The target is the MgtE intracellular N domain protein from Methyloligella.

Target sequence: MAVSLNGLNVLGKISGNSKVFSDIKPDADKQARSLVVKQIKAKPELDSVRAVKKAVGPSAFDSIIDGMSDAEIRTLLNKMDPHNKELRQARPAARRDHLRALTAGRAKIVQPPETEPKKRPAKPKPRRTLDLESMKAKAKGKR

Starting minibinder sequence: SIDPTFEIFVKKVLKYMAKKIRASSKALAAGSKEVQEVLAAAEALAGGDDDDDDDLDDFIDKFF

Every structure here is predicted, and every effect on binding is a computed judgement of the modelled interface, not a measurement.

Problem: What happens when the binder's C-terminal end takes Phe63 to Leu and Phe64 to Asn?

Solution: The variant ranks better and becomes the current lead. Neither phenylalanine holds a steady contact with the target. Leu63 now lies against target Ser34, Leu35 and Lys38, while Asn64 touches target Lys30 and hydrogen-bonds to Gln31 and Ser34. Engaging this end of the binder probably explains the gain, though the comparison cannot separate the substitutions.

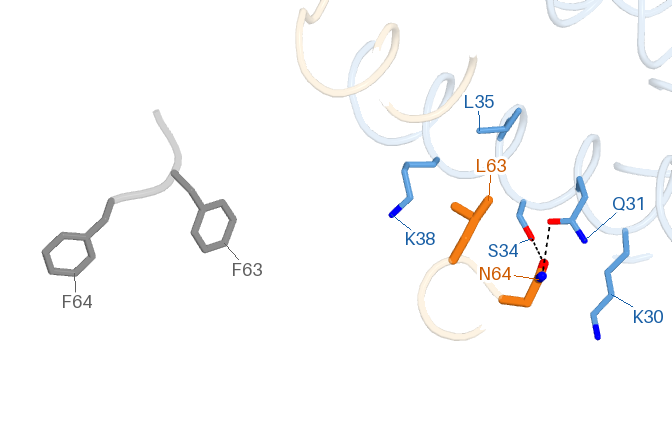
Phe63 to Leu and Phe64 to Asn near target Lys30, Gln31, Ser34, Leu35 and Lys38, with old side chains gray, new ones orange and target residues blue. In every panel, a dashed line is a polar contact in that particular model; the text goes by what most predictions agree on, which may be fewer bonds.

Problem: How does the binder fare with Val38 to Phe and Leu45 to Lys in its third helix?

Solution: It ranks far worse, so the current lead stays. Val38 nestles against target Lys13, Ile14 and Phe21, whereas the larger ring meets Val10 and Ile14. Lys45 retains target Asn6 but loses Val3, as do binder Glu7 and Lys11. Extra bulk, a charge beside a hydrophobic residue, or both may disturb the fit.

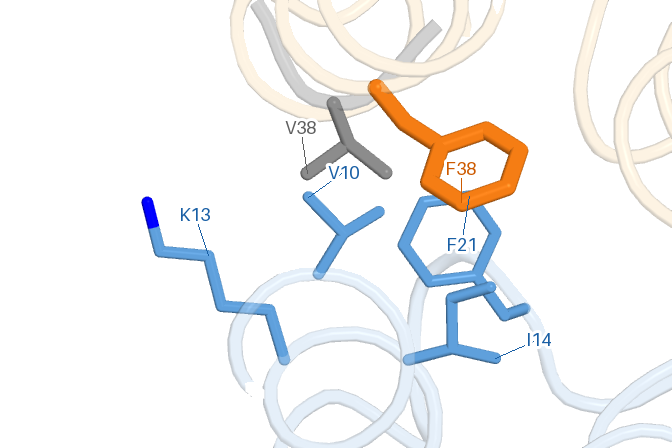
Val38 to Phe beside target Val10, Lys13, Ile14 and Phe21.

Problem: What does Lys26 to Val do in the binder's second helix?

Solution: The variant ranks about the same and is not kept. Lysine hydrogen-bonds to target Ser22 and the backbone of Lys19. Valine instead rests on target Val20 and Asp23, and binder Ala27 gains a backbone hydrogen bond to Val20. The two ways of holding this target loop appear roughly equivalent.

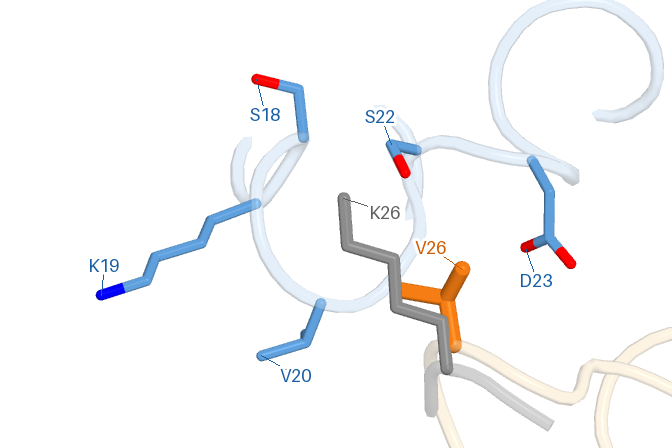
Lys26 to Val beside target Lys19, Val20, Ser22 and Asp23.

Problem: What is the effect of Asn64 to Phe at the binder's last position?

Solution: This variant is inferior by the score and is dropped. The ring touches target Lys30 and Gln31 but cannot make the amide's hydrogen bonds to Gln31 and Ser34. Because Leu63 is unchanged, the comparison isolates a benefit of Asn64, probably from matching these polar partners.

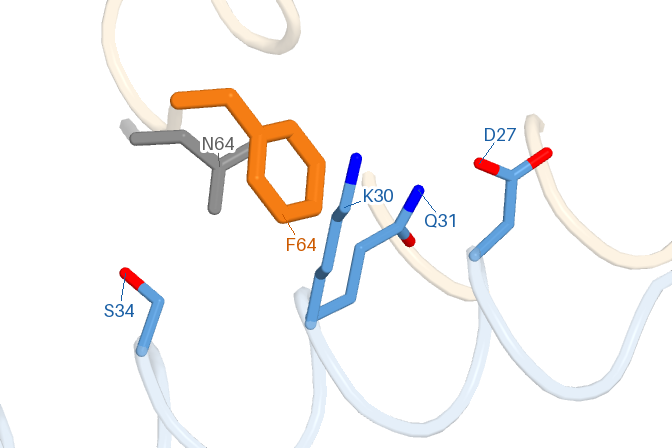
Asn64 to Phe near target Lys30, Gln31 and Ser34.

Problem: How does Tyr16 to Lys in the binder's first helix compare?

Solution: It ranks worse, leaving the current lead in place. Tyrosine hydrogen-bonds to target Asp27 and lies against both Asp27 and Gln31. Lysine forms a salt bridge with Asp27 but gives up that packing, and binder Leu63 loses target Leu35. An ion pair seems a poor trade for a residue offering both a ring and a hydrogen bond.

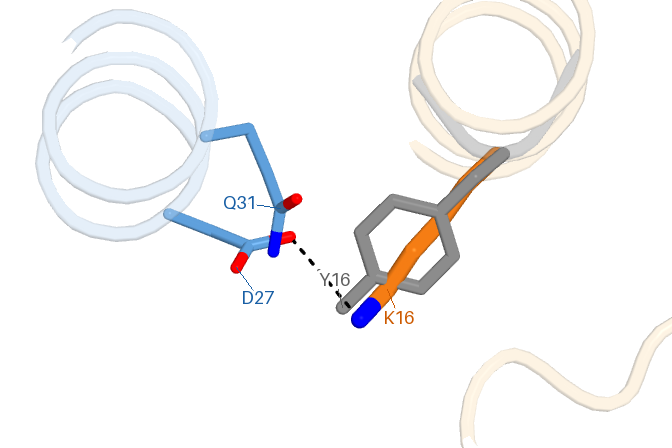
Tyr16 to Lys beside target Asp27 and Gln31.

Problem: What follows from Glu7 to Lys, a charge reversal in the binder's first helix?

Solution: The ranking is essentially unchanged, and Glu7 stays. Both side chains lean on target Val3, presumably through their hydrocarbon stems, so the sign of the charge seems to matter little.

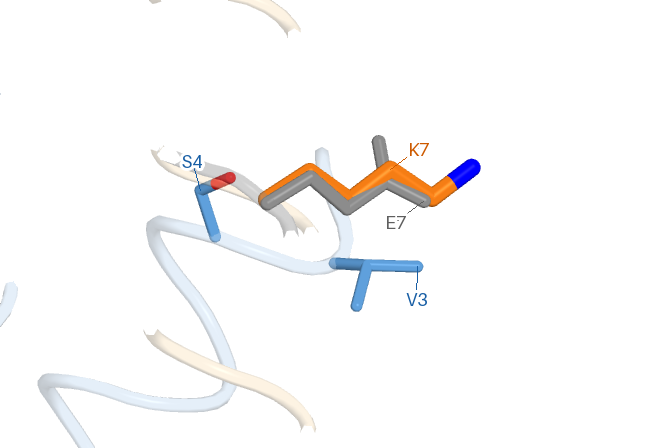
Glu7 to Lys near target Val3 and Ser4.

Problem: What happens when the binder combines Ala23 to Lys with Asn64 to Phe?

Solution: The pair ranks worse and is set aside. Binder position 23 has no lasting target contact with either residue. Phe64 touches target Lys30, Gln31 and Ser34, again without asparagine's hydrogen bonds. That substitution is unfavorable alone, so it may account for this result too.

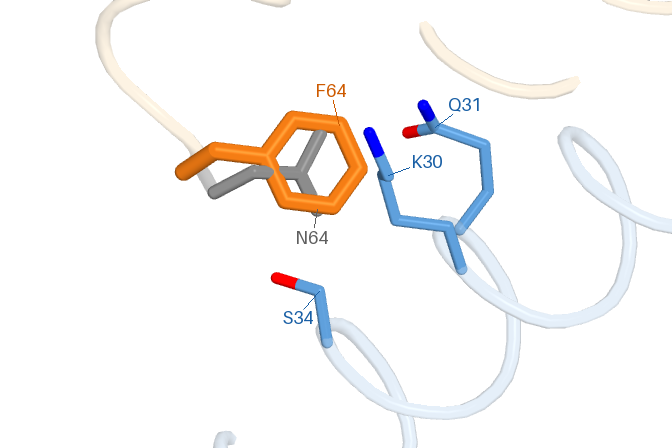
Asn64 to Phe beside target Lys30, Gln31 and Ser34.

Problem: How do binder substitutions Phe6 to Met, Phe9 to Leu, Tyr16 to Glu and Leu45 to Ile perform together?

Solution: They are inferior by the score, and none is kept. Met6 holds target Leu35 and Gln39 but loses the ring's reach to Ser4 and Leu8. Leu9 preserves the contact with target Lys38, while Ile45 loses Val3. Glu16 has no steady partner, perhaps because target Asp27 repels it. Any of these losses could contribute.

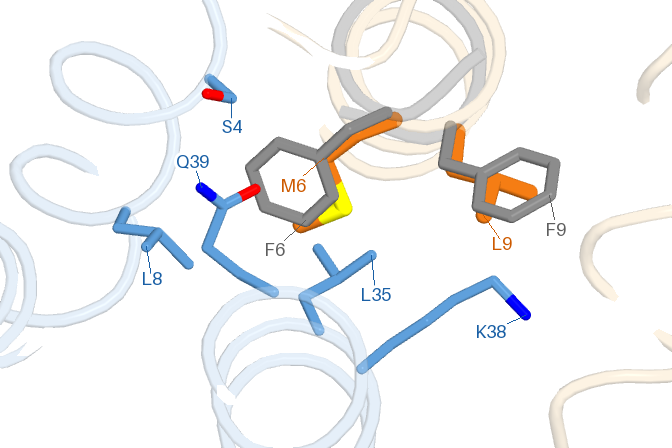
Phe6 to Met and Phe9 to Leu near target Ser4, Leu8, Leu35, Lys38 and Gln39.

Problem: What does Ser25 to Pro do at the start of the binder's second helix?

Solution: It ranks better, and this variant is now the current lead. Both residues only graze target Asp23. Binder Ala27 gains a backbone hydrogen bond to target Val20, but that bond also appears with Lys26 to Val without a gain, so contacts alone do not explain the result. Proline often suits a helix's first turn and may steady the backbone here.

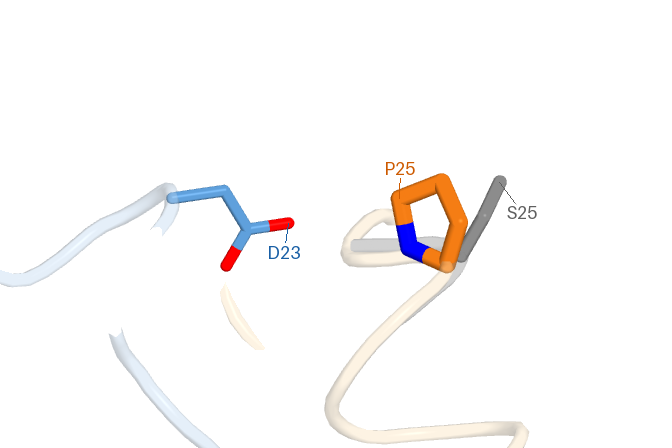
Ser25 to Pro near target Asp23.

Problem: What comes of Phe9 to Met, Lys26 to Val, Ala41 to Glu and Asp55 to Glu in the binder?

Solution: The variant is superior by the score, and all four substitutions enter the current lead. Met9 keeps the contact with target Lys38. Val26 trades a hydrogen bond to target Ser22 for packing against Val20 and Asp23, while position 55 still has no steady partner. Where Ala41 hardly reaches target Val10, Glu41 lies against it and forms a salt bridge with Lys13. That is a plausible source of the gain, although no variant isolates it.

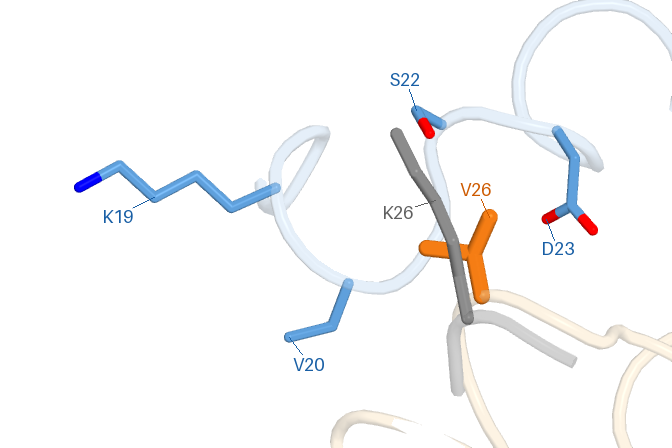
Lys26 to Val near target Lys19, Val20, Ser22 and Asp23.

Problem: How does the binder respond to Ser1 to Glu, Ser24 to Arg, Glu34 to Tyr and Leu63 to Asn?

Solution: It ranks far worse, and the current lead stands. Glu1 brings a like charge near target Glu45. Arg24 replaces serine's hydrogen bond to target Asp23 with a salt bridge and bonds to the Val20 backbone, but binder Val26 and Ala27 lose their hold on Val20. Tyr34 touches target Asn17 and Phe21 without glutamate's hydrogen bond to Asn17. Asn63 bonds to target Gln31 and Ser34 yet abandons Leu35 and Lys38. The new polar bonds apparently fail to offset the combined costs.

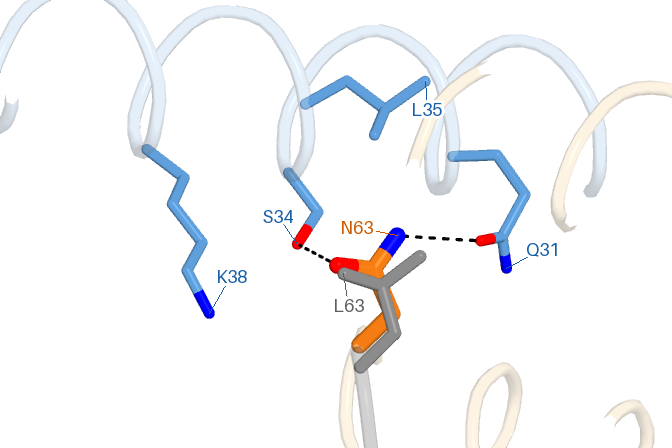
Leu63 to Asn beside target Gln31, Ser34, Leu35 and Lys38.

Problem: What is the effect of Asp52 to Ser in the binder's acidic loop?

Solution: The variant ranks level with the current lead and is not adopted. Neither residue keeps a target contact, which probably explains why removing this charge matters little.

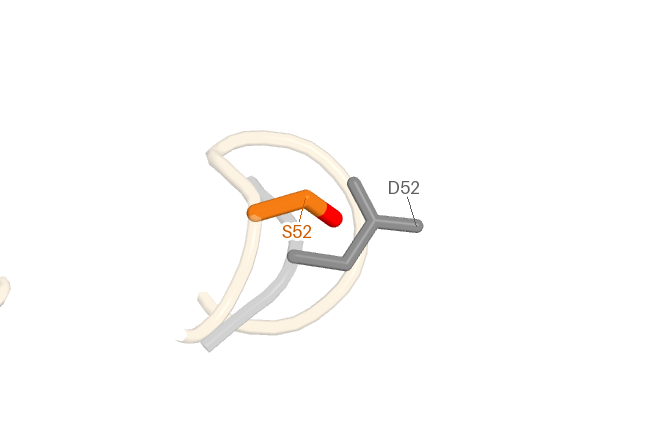
Asp52 to Ser, with no target residue close enough to draw.

Problem: What about Lys62 to Asp in the binder's fourth helix?

Solution: The ranking barely moves, so Lys62 remains. Although it neighbors binder Leu63, this position has no steady target partner with either charge, consistent with its tolerance of the reversal.

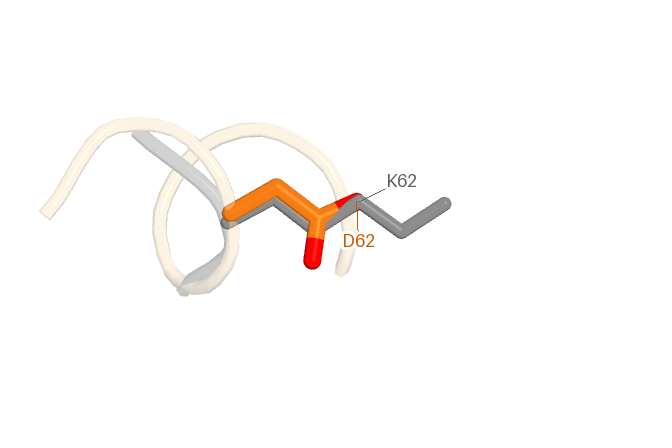
Lys62 to Asp, with no target residue near enough to show.

Problem: How do Lys11 to Val, Val13 to Leu, Tyr16 to Trp and Lys20 to Gln affect the binder's first helix?

Solution: The variant is far inferior by the score and is discarded. Val11 scarcely reaches target Val3, which lysine lies against. Leu13 adds target Ala32 to valine's partners, Leu11, Gln31 and Leu35. Trp16 covers target Asp27, Ala28 and Gln31 but lacks tyrosine's hydrogen bond to Asp27, and Gln20 gives up the salt bridge to that same residue, touching Ile24 instead. Losing these polar links may be costly, and the bulkier side chains may also shift the helix.

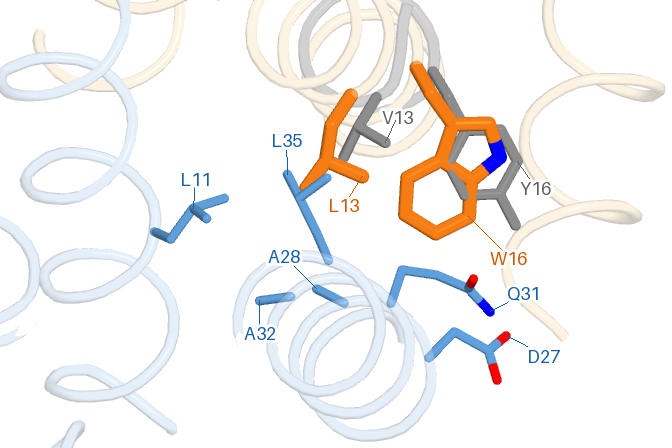
Val13 to Leu and Tyr16 to Trp near target Leu11, Asp27, Ala28, Gln31, Ala32 and Leu35.

Problem: What happens with Leu14 to Phe and Glu41 to Ala in the binder?

Solution: This pair ranks far worse, and neither substitution is carried forward. Phe14 adds target Leu11 to leucine's partners, Gly7 and Val10, but binder Val10 loses target Gly7 and Leu35. Ala41 forfeits the salt bridge with target Lys13 and only brushes target Val10. Crowding by the ring and loss of the ion pair are both plausible causes.

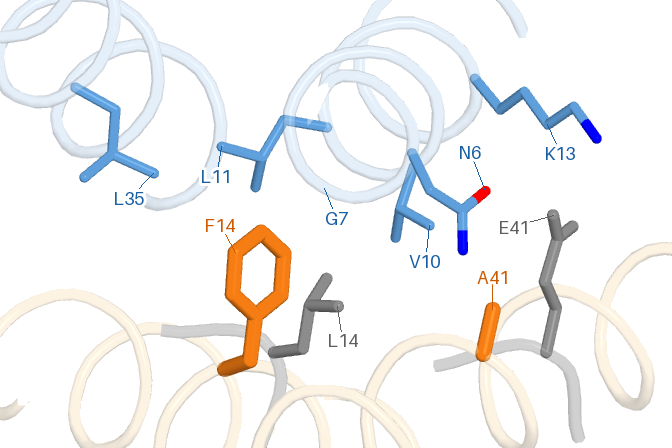
Leu14 to Phe and Glu41 to Ala near target Gly7, Val10, Leu11, Lys13 and Leu35.

Problem: How does the binder fare with Ser1 to Ala, Phe6 to Leu, Glu7 to Leu and Glu34 to Leu?

Solution: It ranks far worse, so the current lead is retained. Position 1 remains at the fringe of the interface, and Leu7 touches target Val3 as glutamate does. Leu6 keeps target Gln39 but loses Ser4 and Leu35, while Leu34 cannot hydrogen-bond to target Asn17. Binder Lys11 and Leu45 also lose target Val3. The smaller residue at 6 and the missing bond at 34 are likely contributors, but their effects cannot be separated.

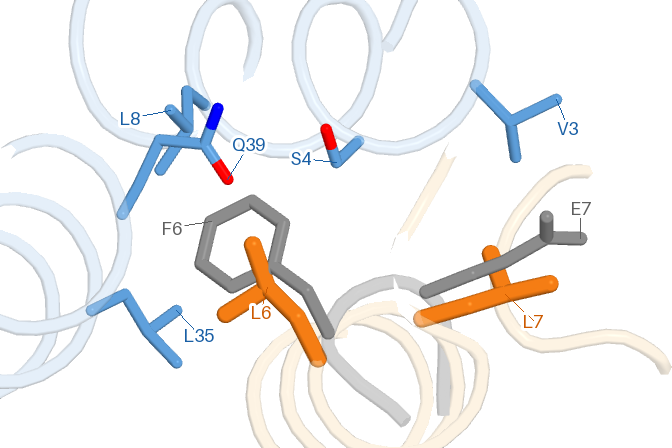
Phe6 to Leu and Glu7 to Leu near target Val3, Ser4, Leu8, Leu35 and Gln39.

The best design overall carries Phe9 to Met, Ser25 to Pro, Lys26 to Val, Ala41 to Glu, Asp55 to Glu, Phe63 to Leu and Phe64 to Asn. It ranks far better than the start, and its interface is predicted with confidence.

Final sequence: SIDPTFEIMVKKVLKYMAKKIRASPVALAAGSKEVQEVLAEAEALAGGDDDDDDELDDFIDKLN

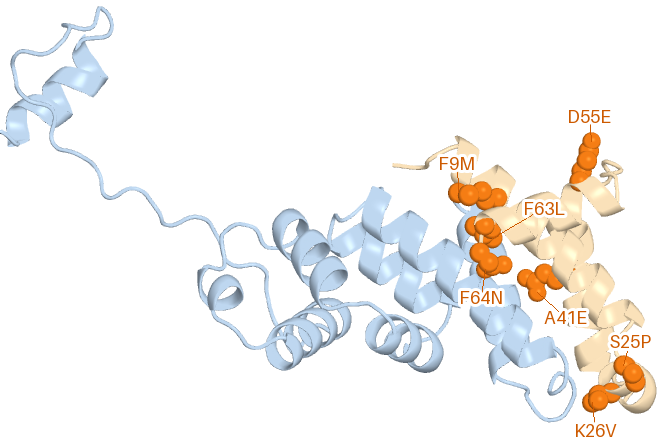
The final complex, with the target pale blue, the binder pale orange and side chains that differ from the start as orange spheres.

The predictions favor a closely fitted hydrophobic core. Binder Phe6, Val10, Val13, Leu14 and Met17 cover the target helices around Gly7, Leu11, Ile14 and Leu35. Binder Ile21, Val35 and Val38 gather around target Phe21, while Leu45 meets target Val3 and Leu63 meets target Leu35 and Lys38.

Around that core, they favor matched polar partners. The clearest are binder Asn64, whose amide bonds to target Gln31 and Ser34, and Tyr16, whose ring and hydroxyl engage target Asp27. Proline at binder position 25 also helps on its own. Support is less direct for binder Lys20 with target Asp27, Glu34 with target Asn17, and Glu41 with target Lys13. Binder positions 7, 26, 52 and 62 tolerate the single substitutions tried.

The predictions disfavor phenylalanine at binder position 64 and lysine at 16. On evidence from combined substitutions only, they also argue against enlarging binder residues 13, 14 or 38, giving up the ring at 6, or replacing the leucines at 45 and 63.